# A nanobody against a bacterial AbiEii/AbiGii toxin family protein

A lone tryptophan, on a helix near the start of the chain, was the most distinctive residue of this site on a bacterial nucleotidyl transferase of the AbiEii/AbiGii toxin family. The site also took in other helices, a stretch of strand and several loops. The binder was a nanobody (VHH).

Target sequence: MRHPDWEKVVSAAARLQRHFPDAVLVGGTAASLHSGHRFSRDADHVLTDLRERFDEVLADLESVAGWKTARIRPPVLILGSLDGIETGIRQLVRCQPLETVEMSCRGERVVVPSLAETLRIKAVLILKRNALRDHVDFAALASSLGHDGTVEAMSSFDSLYPQENGQSATQQLLAQLANPLPGDLGQEGTRIFRGLAEDLQEWSAVRDRCKSVAVALFDGLSGPETFTESPSGRKAAQETKRSTGDD

Starting binder sequence: QVQLVESGGGLVQAGGSLRLSCAASGLTFSDNHLGWFRQAPGKEREFVAAINILDVTLYADSVKGRFTISRDNSKNTQYLQMNSLKPEDTAVYYCAASRIGFSESPKQWPYWGQGTQVTVSS

Here is the predicted structure of the unmutated complex.
Amino acid sequence: MRHPDWEKVVSAAARLQRHFPDAVLVGGTAASLHSGHRFSRDADHVLTDLRERFDEVLADLESVAGWKTARIRPPVLILGSLDGIETGIRQLVRCQPLETVEMSCRGERVVVPSLAETLRIKAVLILKRNALRDHVDFAALASSLGHDGTVEAMSSFDSLYPQENGQSATQQLLAQLANPLPGDLGQEGTRIFRGLAEDLQEWSAVRDRCKSVAVALFDGLSGPETFTESPSGRKAAQETKRSTGDD
Amino acid sequence: QVQLVESGGGLVQAGGSLRLSCAASGLTFSDNHLGWFRQAPGKEREFVAAINILDVTLYADSVKGRFTISRDNSKNTQYLQMNSLKPEDTAVYYCAASRIGFSESPKQWPYWGQGTQVTVSS
């Protein structure tokens, strides 16, 4: 693997987190830190309480040497750069905090979502924007977790990301992964990404991985019974025939 | 044919140090995520440390600050430096590699060594 600007990206992220210890590094850089599958240049972060503290956070940030504000959208977004690295601070848009881990890279320590949480974030981004980079990241993260780990990670997806009209985020994701067609997919496919891992160099490899994950999720999450209670008024889901292999 | 071979295990007093090595043949460590796992008697194999192909490291909370994973790609070898050893660190230690997975789950690692015993006496 080449050594691109990773040191600068990680250093900027770590420095931001020293000023804002509750900030979590997200996005393509977080996915890349977990799976090493591509290079990402941004150090985007989330805070749980930016909405309540917007003016304070902005003022603190503008006092940091090397920070330059580019754009704000009160109370939920600050965009800028730190030490020349594009950096966003955003309001976390779900109710539950992120599951996090601390990682070390080139002597710097950064807090990112866990592998499972990063997968869930990319899954919801597939639903929201249908972008090629999110499919690539999702496929890489799912490979790191394996099918069993992916099923486990996604078991809370509906409760974490409630959809309008009570629709299941998992059901929407299954449909999209079963026939993935990113809106920005072009003739070069995944070759547009720098430093992309060899097993992801062709869109067909990413597509086939997404389809395989869809099957695993359907089998593992749609199973008719995890626990069956027979109180009046409730019915167990109909059992489907399924080989074991989970847990 | 892939082979991972651990060495450097042994008996050590609490507070002591050991350095484990894992050499590979049939597989190039510079193209792989690398890891160390351990298994105490009667327990499941548990994650210790990992280093990915970008040199990002991850440690189990129980060893953070005491253990350091590293690699020397010119020798196709990875290392686990274990300092401030405790009796709780007593286990068989396993080297692992994966071209695809970088996970705390042992199920995601296709290549394993045979293990080396580490025993920490009080």

Residues were numbered sequentially along each chain, without an antibody numbering scheme. All structures and effects on binding were computed, and none was measured.

In the starting model, the binder's CDR2 lay against the tryptophan, Trp6, and the target's strand around Ser104, while CDR3 reached the target's His34 and Ser143 to Gly146. Each variant was made from, and compared with, the best design up to that point, called the parent.

## 1. Binder positions 57 and 103

Introducing Thr57 to Ser and Ser103 to Asn into the binder increased its predicted affinity for the target. In CDR2, Ser57 preserved the threonine's hydrogen bonding to the backbone of target Ser104, so the methyl group appeared dispensable. In CDR3, Ser103 had only grazed target Leu115 and Ser144, whereas the longer asparagine packed against Leu115. That closer fit may have helped, although neither replacement was tested alone. Both were carried forward.

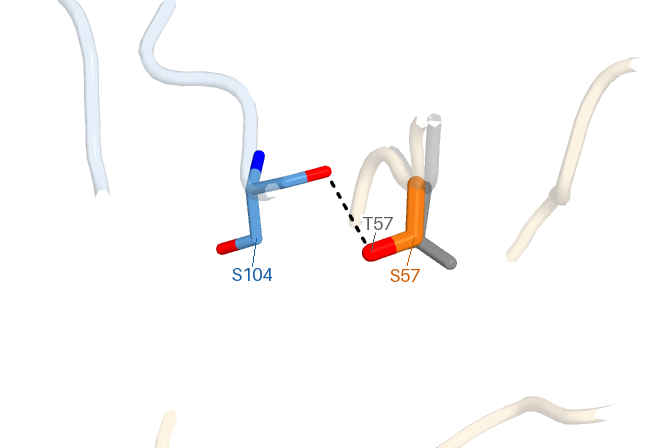
Thr57 to Ser beside target Ser104, with the old side chain gray, the new one orange and target residues blue, as in all the close-ups. Dashes in these pictures mark polar contacts in a single prediction; the description keeps to bonds found in a majority of the models.

## 2. Binder positions 57 and 100

Predicted binding after Ser57 to Tyr and Ile100 to Val deteriorated. In the parent, Ser57 bonded to target Ser104 and Ile100, in CDR3, rested against target Ser143. The variant could not be placed reliably on the target, so its contacts were unknown. A tyrosine ring might have crowded the closely paired backbones, but the shorter valine could also have contributed. The parent was retained.

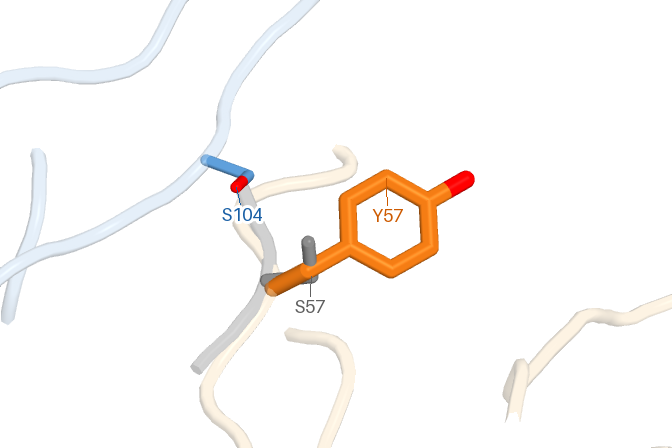
Ser57 to Tyr, shown with target Ser104.

## 3. Binder positions 52 and 100

The variant carrying Asn52 to Ser and Ile100 to Leu underperformed the parent in the prediction. Asn52, in CDR2, had formed a hydrogen bond to the backbone of target Leu33; serine, probably too short to reach, held no stable contact. Leucine gave up the isoleucine's packing on target Ser143 and merely brushed Ser35, Ser144 and Asp199. Both positions had loosened, and neither replacement was kept.

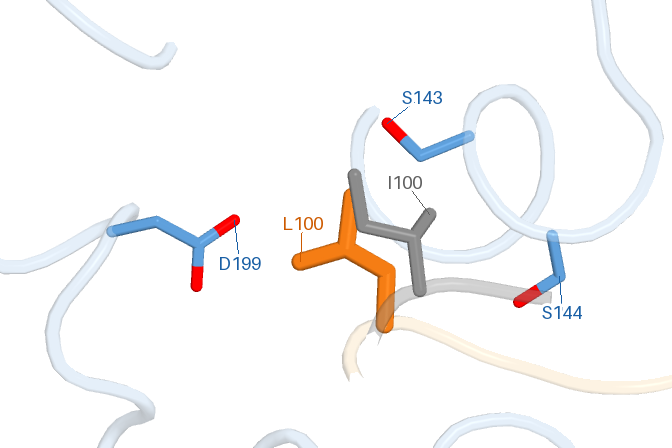
Ile100 to Leu, shown with target Ser143, Ser144 and Asp199.

## 4. Binder positions 55 and 100

Asp55 to Gly with Ile100 to Tyr seemed to hurt modelled binding. The CDR2 aspartate had formed salt bridges with target Arg2 and Arg106, and glycine left only a faint touch on Ser104. Tyr100 still packed on target Ser143 and added hydrogen bonds to Arg209 and, through backbone, to Ser144. The lost charge pairing plausibly outweighed these additions, and the parent stood.

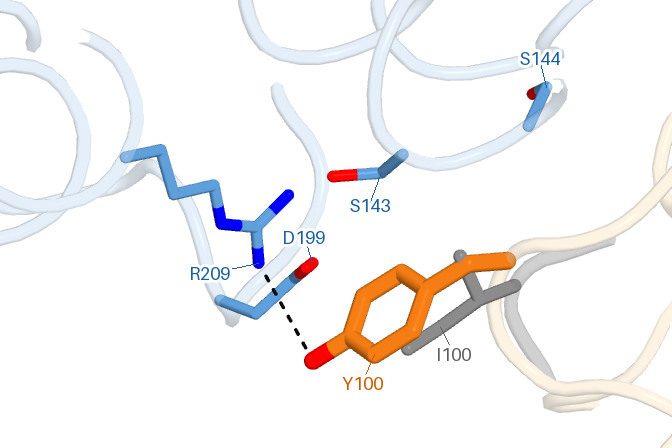
Ile100 to Tyr, shown with target Ser143, Ser144, Asp199 and Arg209.

## 5. Binder positions 54 and 55

Introducing Leu54 to Val and Asp55 to Asn decreased the predicted affinity. Leu54, in CDR2, had packed on target Trp6 and Gly36, but the shorter valine reached only Trp6. Asparagine resembled aspartate in shape but lacked its charge, and the salt bridges gave way to marginal contacts with target Ser104, Cys105 and Arg106. Either loss could have mattered, and the variant was set aside.

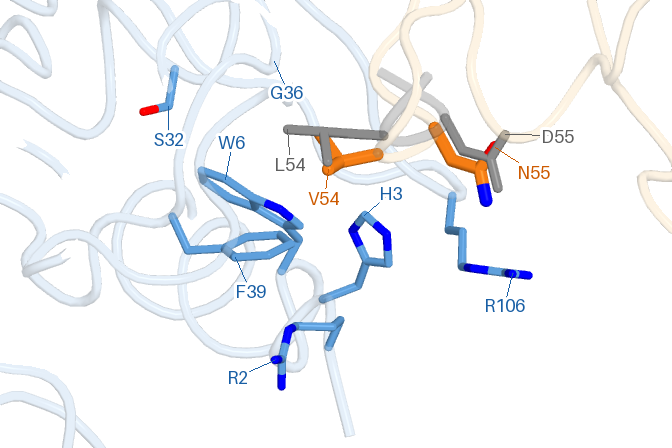
Leu54 to Val and Asp55 to Asn, with target residues including Arg2, Trp6, Gly36 and Arg106.

## 6. Binder positions 54 and 58

After Leu54 to Val and Leu58 to Met, computed binding worsened. Valine again held target Trp6 and lost Gly36. Further along CDR2, Leu58 had packed on target Val101, and methionine settled against target Met103 instead. The recurrence suggested that valine was too small for position 54, though the methionine's share remained unknown. The parent was unchanged.

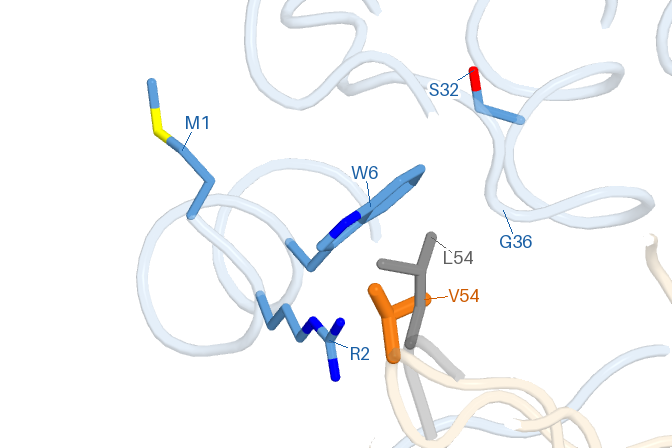
Leu54 to Val, with target residues including Trp6 and Gly36.

## 7. Binder positions 54 and 57

With Leu54 to Met and Ser57 to Asp, the variant was predicted to fall short of the parent. Methionine covered target Trp6 and Gly36 as leucine had. Asp57 kept the backbone pairing with target Ser104 but lost the additional bond that serine had made to that backbone. An ordinarily charged carboxylate cannot donate a hydrogen bond as a hydroxyl can, which offered a possible explanation. Neither replacement was adopted.

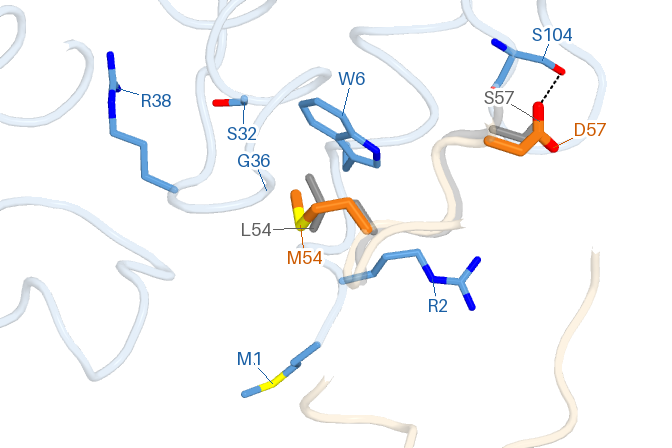
Leu54 to Met and Ser57 to Asp, with target residues including Trp6, Gly36 and Ser104.

## 8. Binder positions 54 and 100

Leu54 to Phe together with Ile100 to Lys appeared to help predicted binding. Phenylalanine kept the contacts with target Trp6 and Gly36, perhaps fitting them better with its broad, flat ring. Lys100 exchanged packing on target Ser143 for a backbone hydrogen bond to Ser144. Nearby, the binder's unchanged Phe102 gained a backbone-to-backbone bond with target His34, suggesting that CDR3 had settled differently. The credit could not be divided, and both replacements entered the parent.

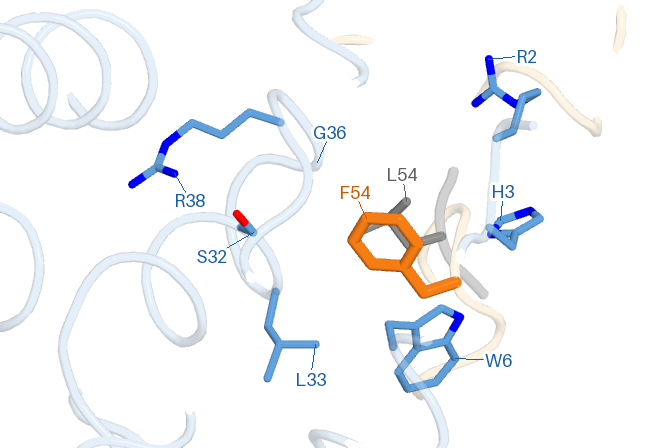
Leu54 to Phe, with target residues including Trp6, Leu33 and Gly36.

## 9. Binder positions 54 and 100

Introducing Phe54 to Leu and Lys100 to Phe lowered the expected affinity. The restored leucine packed on target Met1 as well as Trp6 and Gly36. Phe100 kept the backbone bond to target Ser144 and lay against Asp199, a charged partner ill suited to a hydrophobic ring. Meanwhile the binder's Phe102 lost its backbone bond to target His34 and simply packed against it. That bond may have been worth more than the added packing. Phe54 and Lys100 stayed.

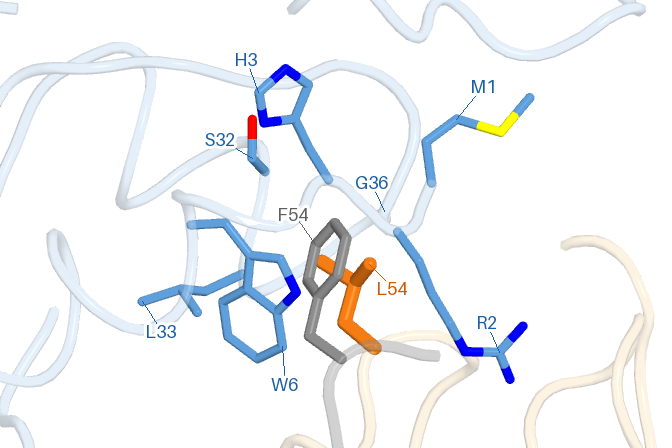
Phe54 to Leu, with target residues including Met1, Trp6 and Gly36.

## 10. Binder positions 100 and 108

Modelled binding after Lys100 to Asn and Gln108 to Phe deteriorated sharply. Lys100 had bonded to target Ser144, while Gln108, also in CDR3, had packed on Leu145 and bonded to the backbone of Leu145 and Gly146. No dependable binding geometry emerged for the variant. A phenyl ring could not have reproduced the amide's hydrogen bonds, but its role was not separable from that of Asn100. The parent was kept.

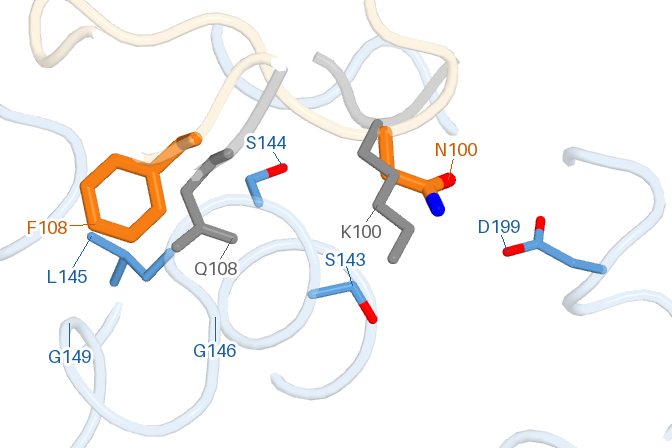
Gln108 to Phe and Lys100 to Asn, with target residues including Ser144, Leu145 and Gly146.

## 11. Binder position 102

The single replacement Phe102 to Ile outperformed the parent by a wide predicted margin. Isoleucine preserved the backbone pairing with target His34 and gave up the ring's packing on target Met103. The contacts alone did not explain the gain; possibly the smaller, β-branched side chain relieved crowding or steadied the loop. Ile102 was carried forward.

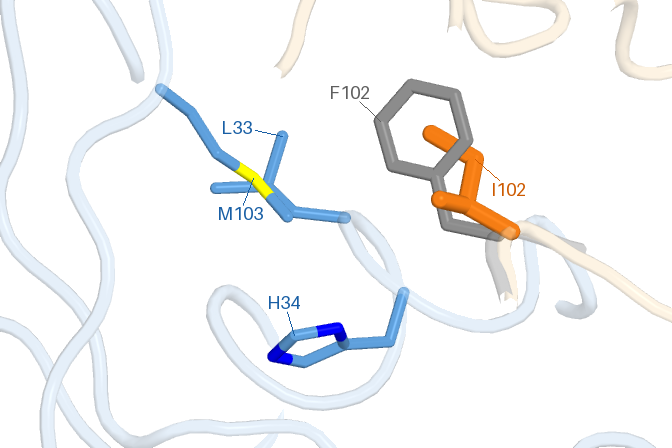
Phe102 to Ile, shown with target Leu33, His34 and Met103.

## 12. Binder positions 54 and 104

Phe54 to Thr with Glu104 to Leu seemed to hurt computed binding severely. Like valine before it, threonine touched target Trp6 but lost Gly36. The binder's Glu104, in CDR3, had scarcely met target Val101, and leucine found no lasting partner. A short, polar residue at position 54 was the more evident liability, though an effect of Leu104 on the loop could not be excluded. The variant was dropped.

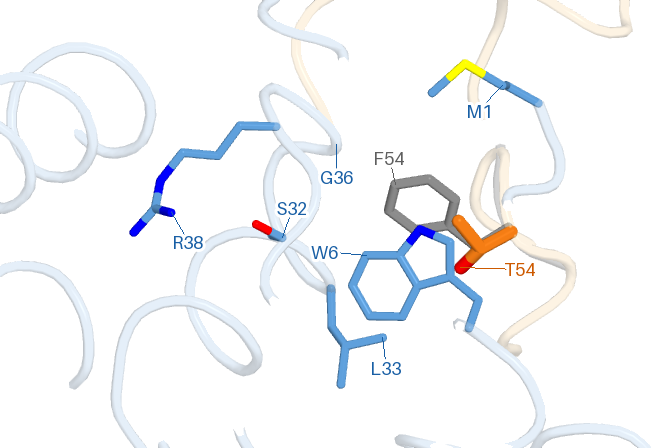
Phe54 to Thr, with target residues including Trp6 and Gly36.

## 13. Binder positions 52 and 53

Introducing Asn52 to Ser and Ile53 to Val greatly decreased the predicted affinity. Each replacement shortened a CDR2 side chain. The hydrogen bond to the backbone of target Leu33 faded to a light touch, as did the packing on target Gly36. In CDR3, the binder's Asn103 also lost its packing on target Leu115, hinting that the disturbance had spread across the interface. The parent remained in place.

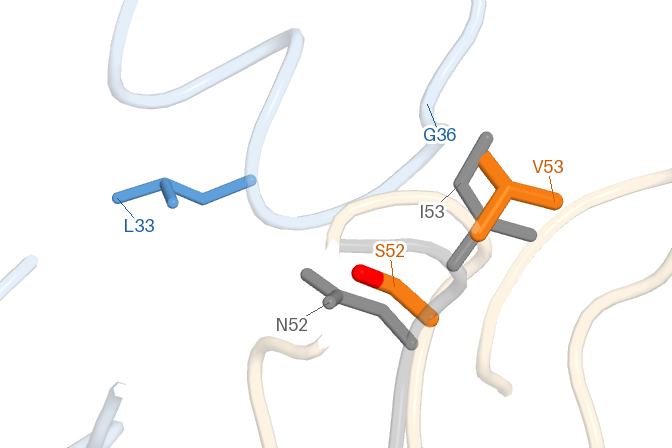
Ile53 to Val and Asn52 to Ser, shown with target Leu33 and Gly36.

## 14. Binder positions 57 and 103

After Ser57 to Asp and Asn103 to Tyr, predicted binding declined steeply. In the parent, Ser57 bonded to target Ser104, and Asn103 both packed on target Leu115 and bonded to the backbone of Ser144. The variant's placement was too uncertain for contacts to be read. Aspartate had already accompanied a decline at position 57, and tyrosine may have been too bulky for the asparagine's space. Neither was retained.

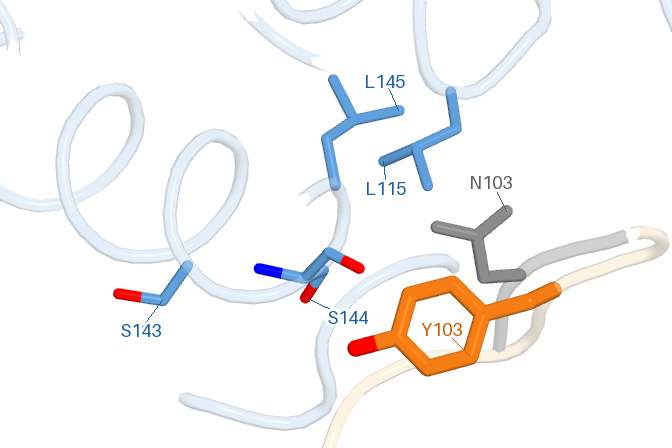
Asn103 to Tyr, shown with target Leu115, Ser143, Ser144 and Leu145.

## 15. Binder position 55

The variant with Asp55 to Gly alone underperformed the parent in the model. The salt bridge with target Arg2 disappeared, leaving glancing contacts with Ser104 and Cys105. Here the decline could be assigned to this position, and the matching result in the earlier asparagine variant was consistent with a need for negative charge. Asp55 was kept.

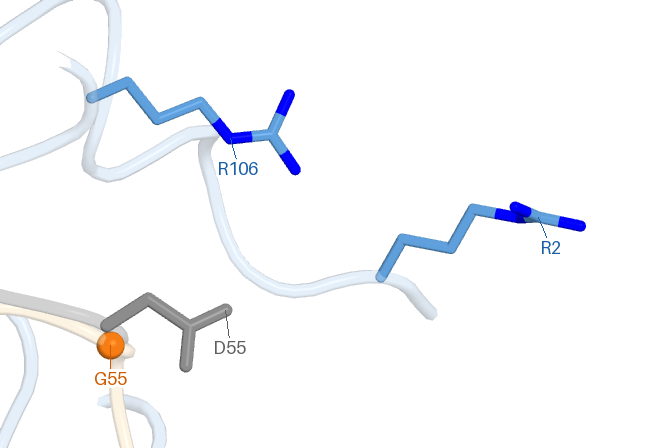
Asp55 to Gly, shown with target Arg2 and Arg106.

## The resulting design and the target's preferences

The best design overall was variant 11, which differed from the start by Leu54 to Phe, Thr57 to Ser, Ile100 to Lys, Phe102 to Ile and Ser103 to Asn. It was predicted to bind far better than the starting nanobody, with a confidently modelled interface.

Final binder sequence: QVQLVESGGGLVQAGGSLRLSCAASGLTFSDNHLGWFRQAPGKEREFVAAINIFDVSLYADSVKGRFTISRDNSKNTQYLQMNSLKPEDTAVYYCAASRKGINESPKQWPYWGQGTQVTVSS

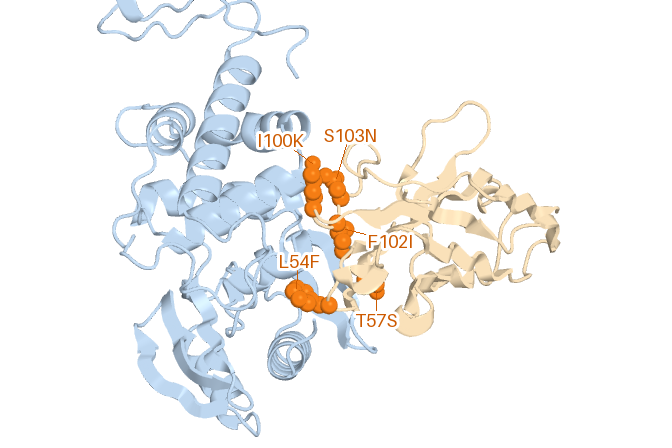
The whole final complex, with the target pale blue, the binder pale orange and the side chains that differ from the start as orange spheres.

In CDR2, the predictions favored a large hydrophobic side chain at position 54 spanning target Trp6 and Gly36, an acid at 55 facing Arg2, and a small hydroxyl residue at 57 along the backbone of Ser104. Asn52 reached the backbone of target Leu33 and Ile53 covered Gly36, while Val56 and Leu58 packed against the target's strand. Outside this loop, the binder's His33 bonded to the backbone of target Ser35, and framework Lys64 paired with target Glu102.

In CDR3, the predictions favored residues compatible with backbone hydrogen bonding: Lys100 and Asn103 toward target Ser144, Gln108 toward Leu145, and Ile102 toward His34. Isoleucine in place of phenylalanine at 102 was the only gain traced to a single replacement.

The predictions argued against removing the acid at 55. With less certainty, because the replacements came in pairs, they also disfavored shorter side chains at 52, 53 and 54, aspartate at 57, and aromatic rings at 57, 100, 103 and 108.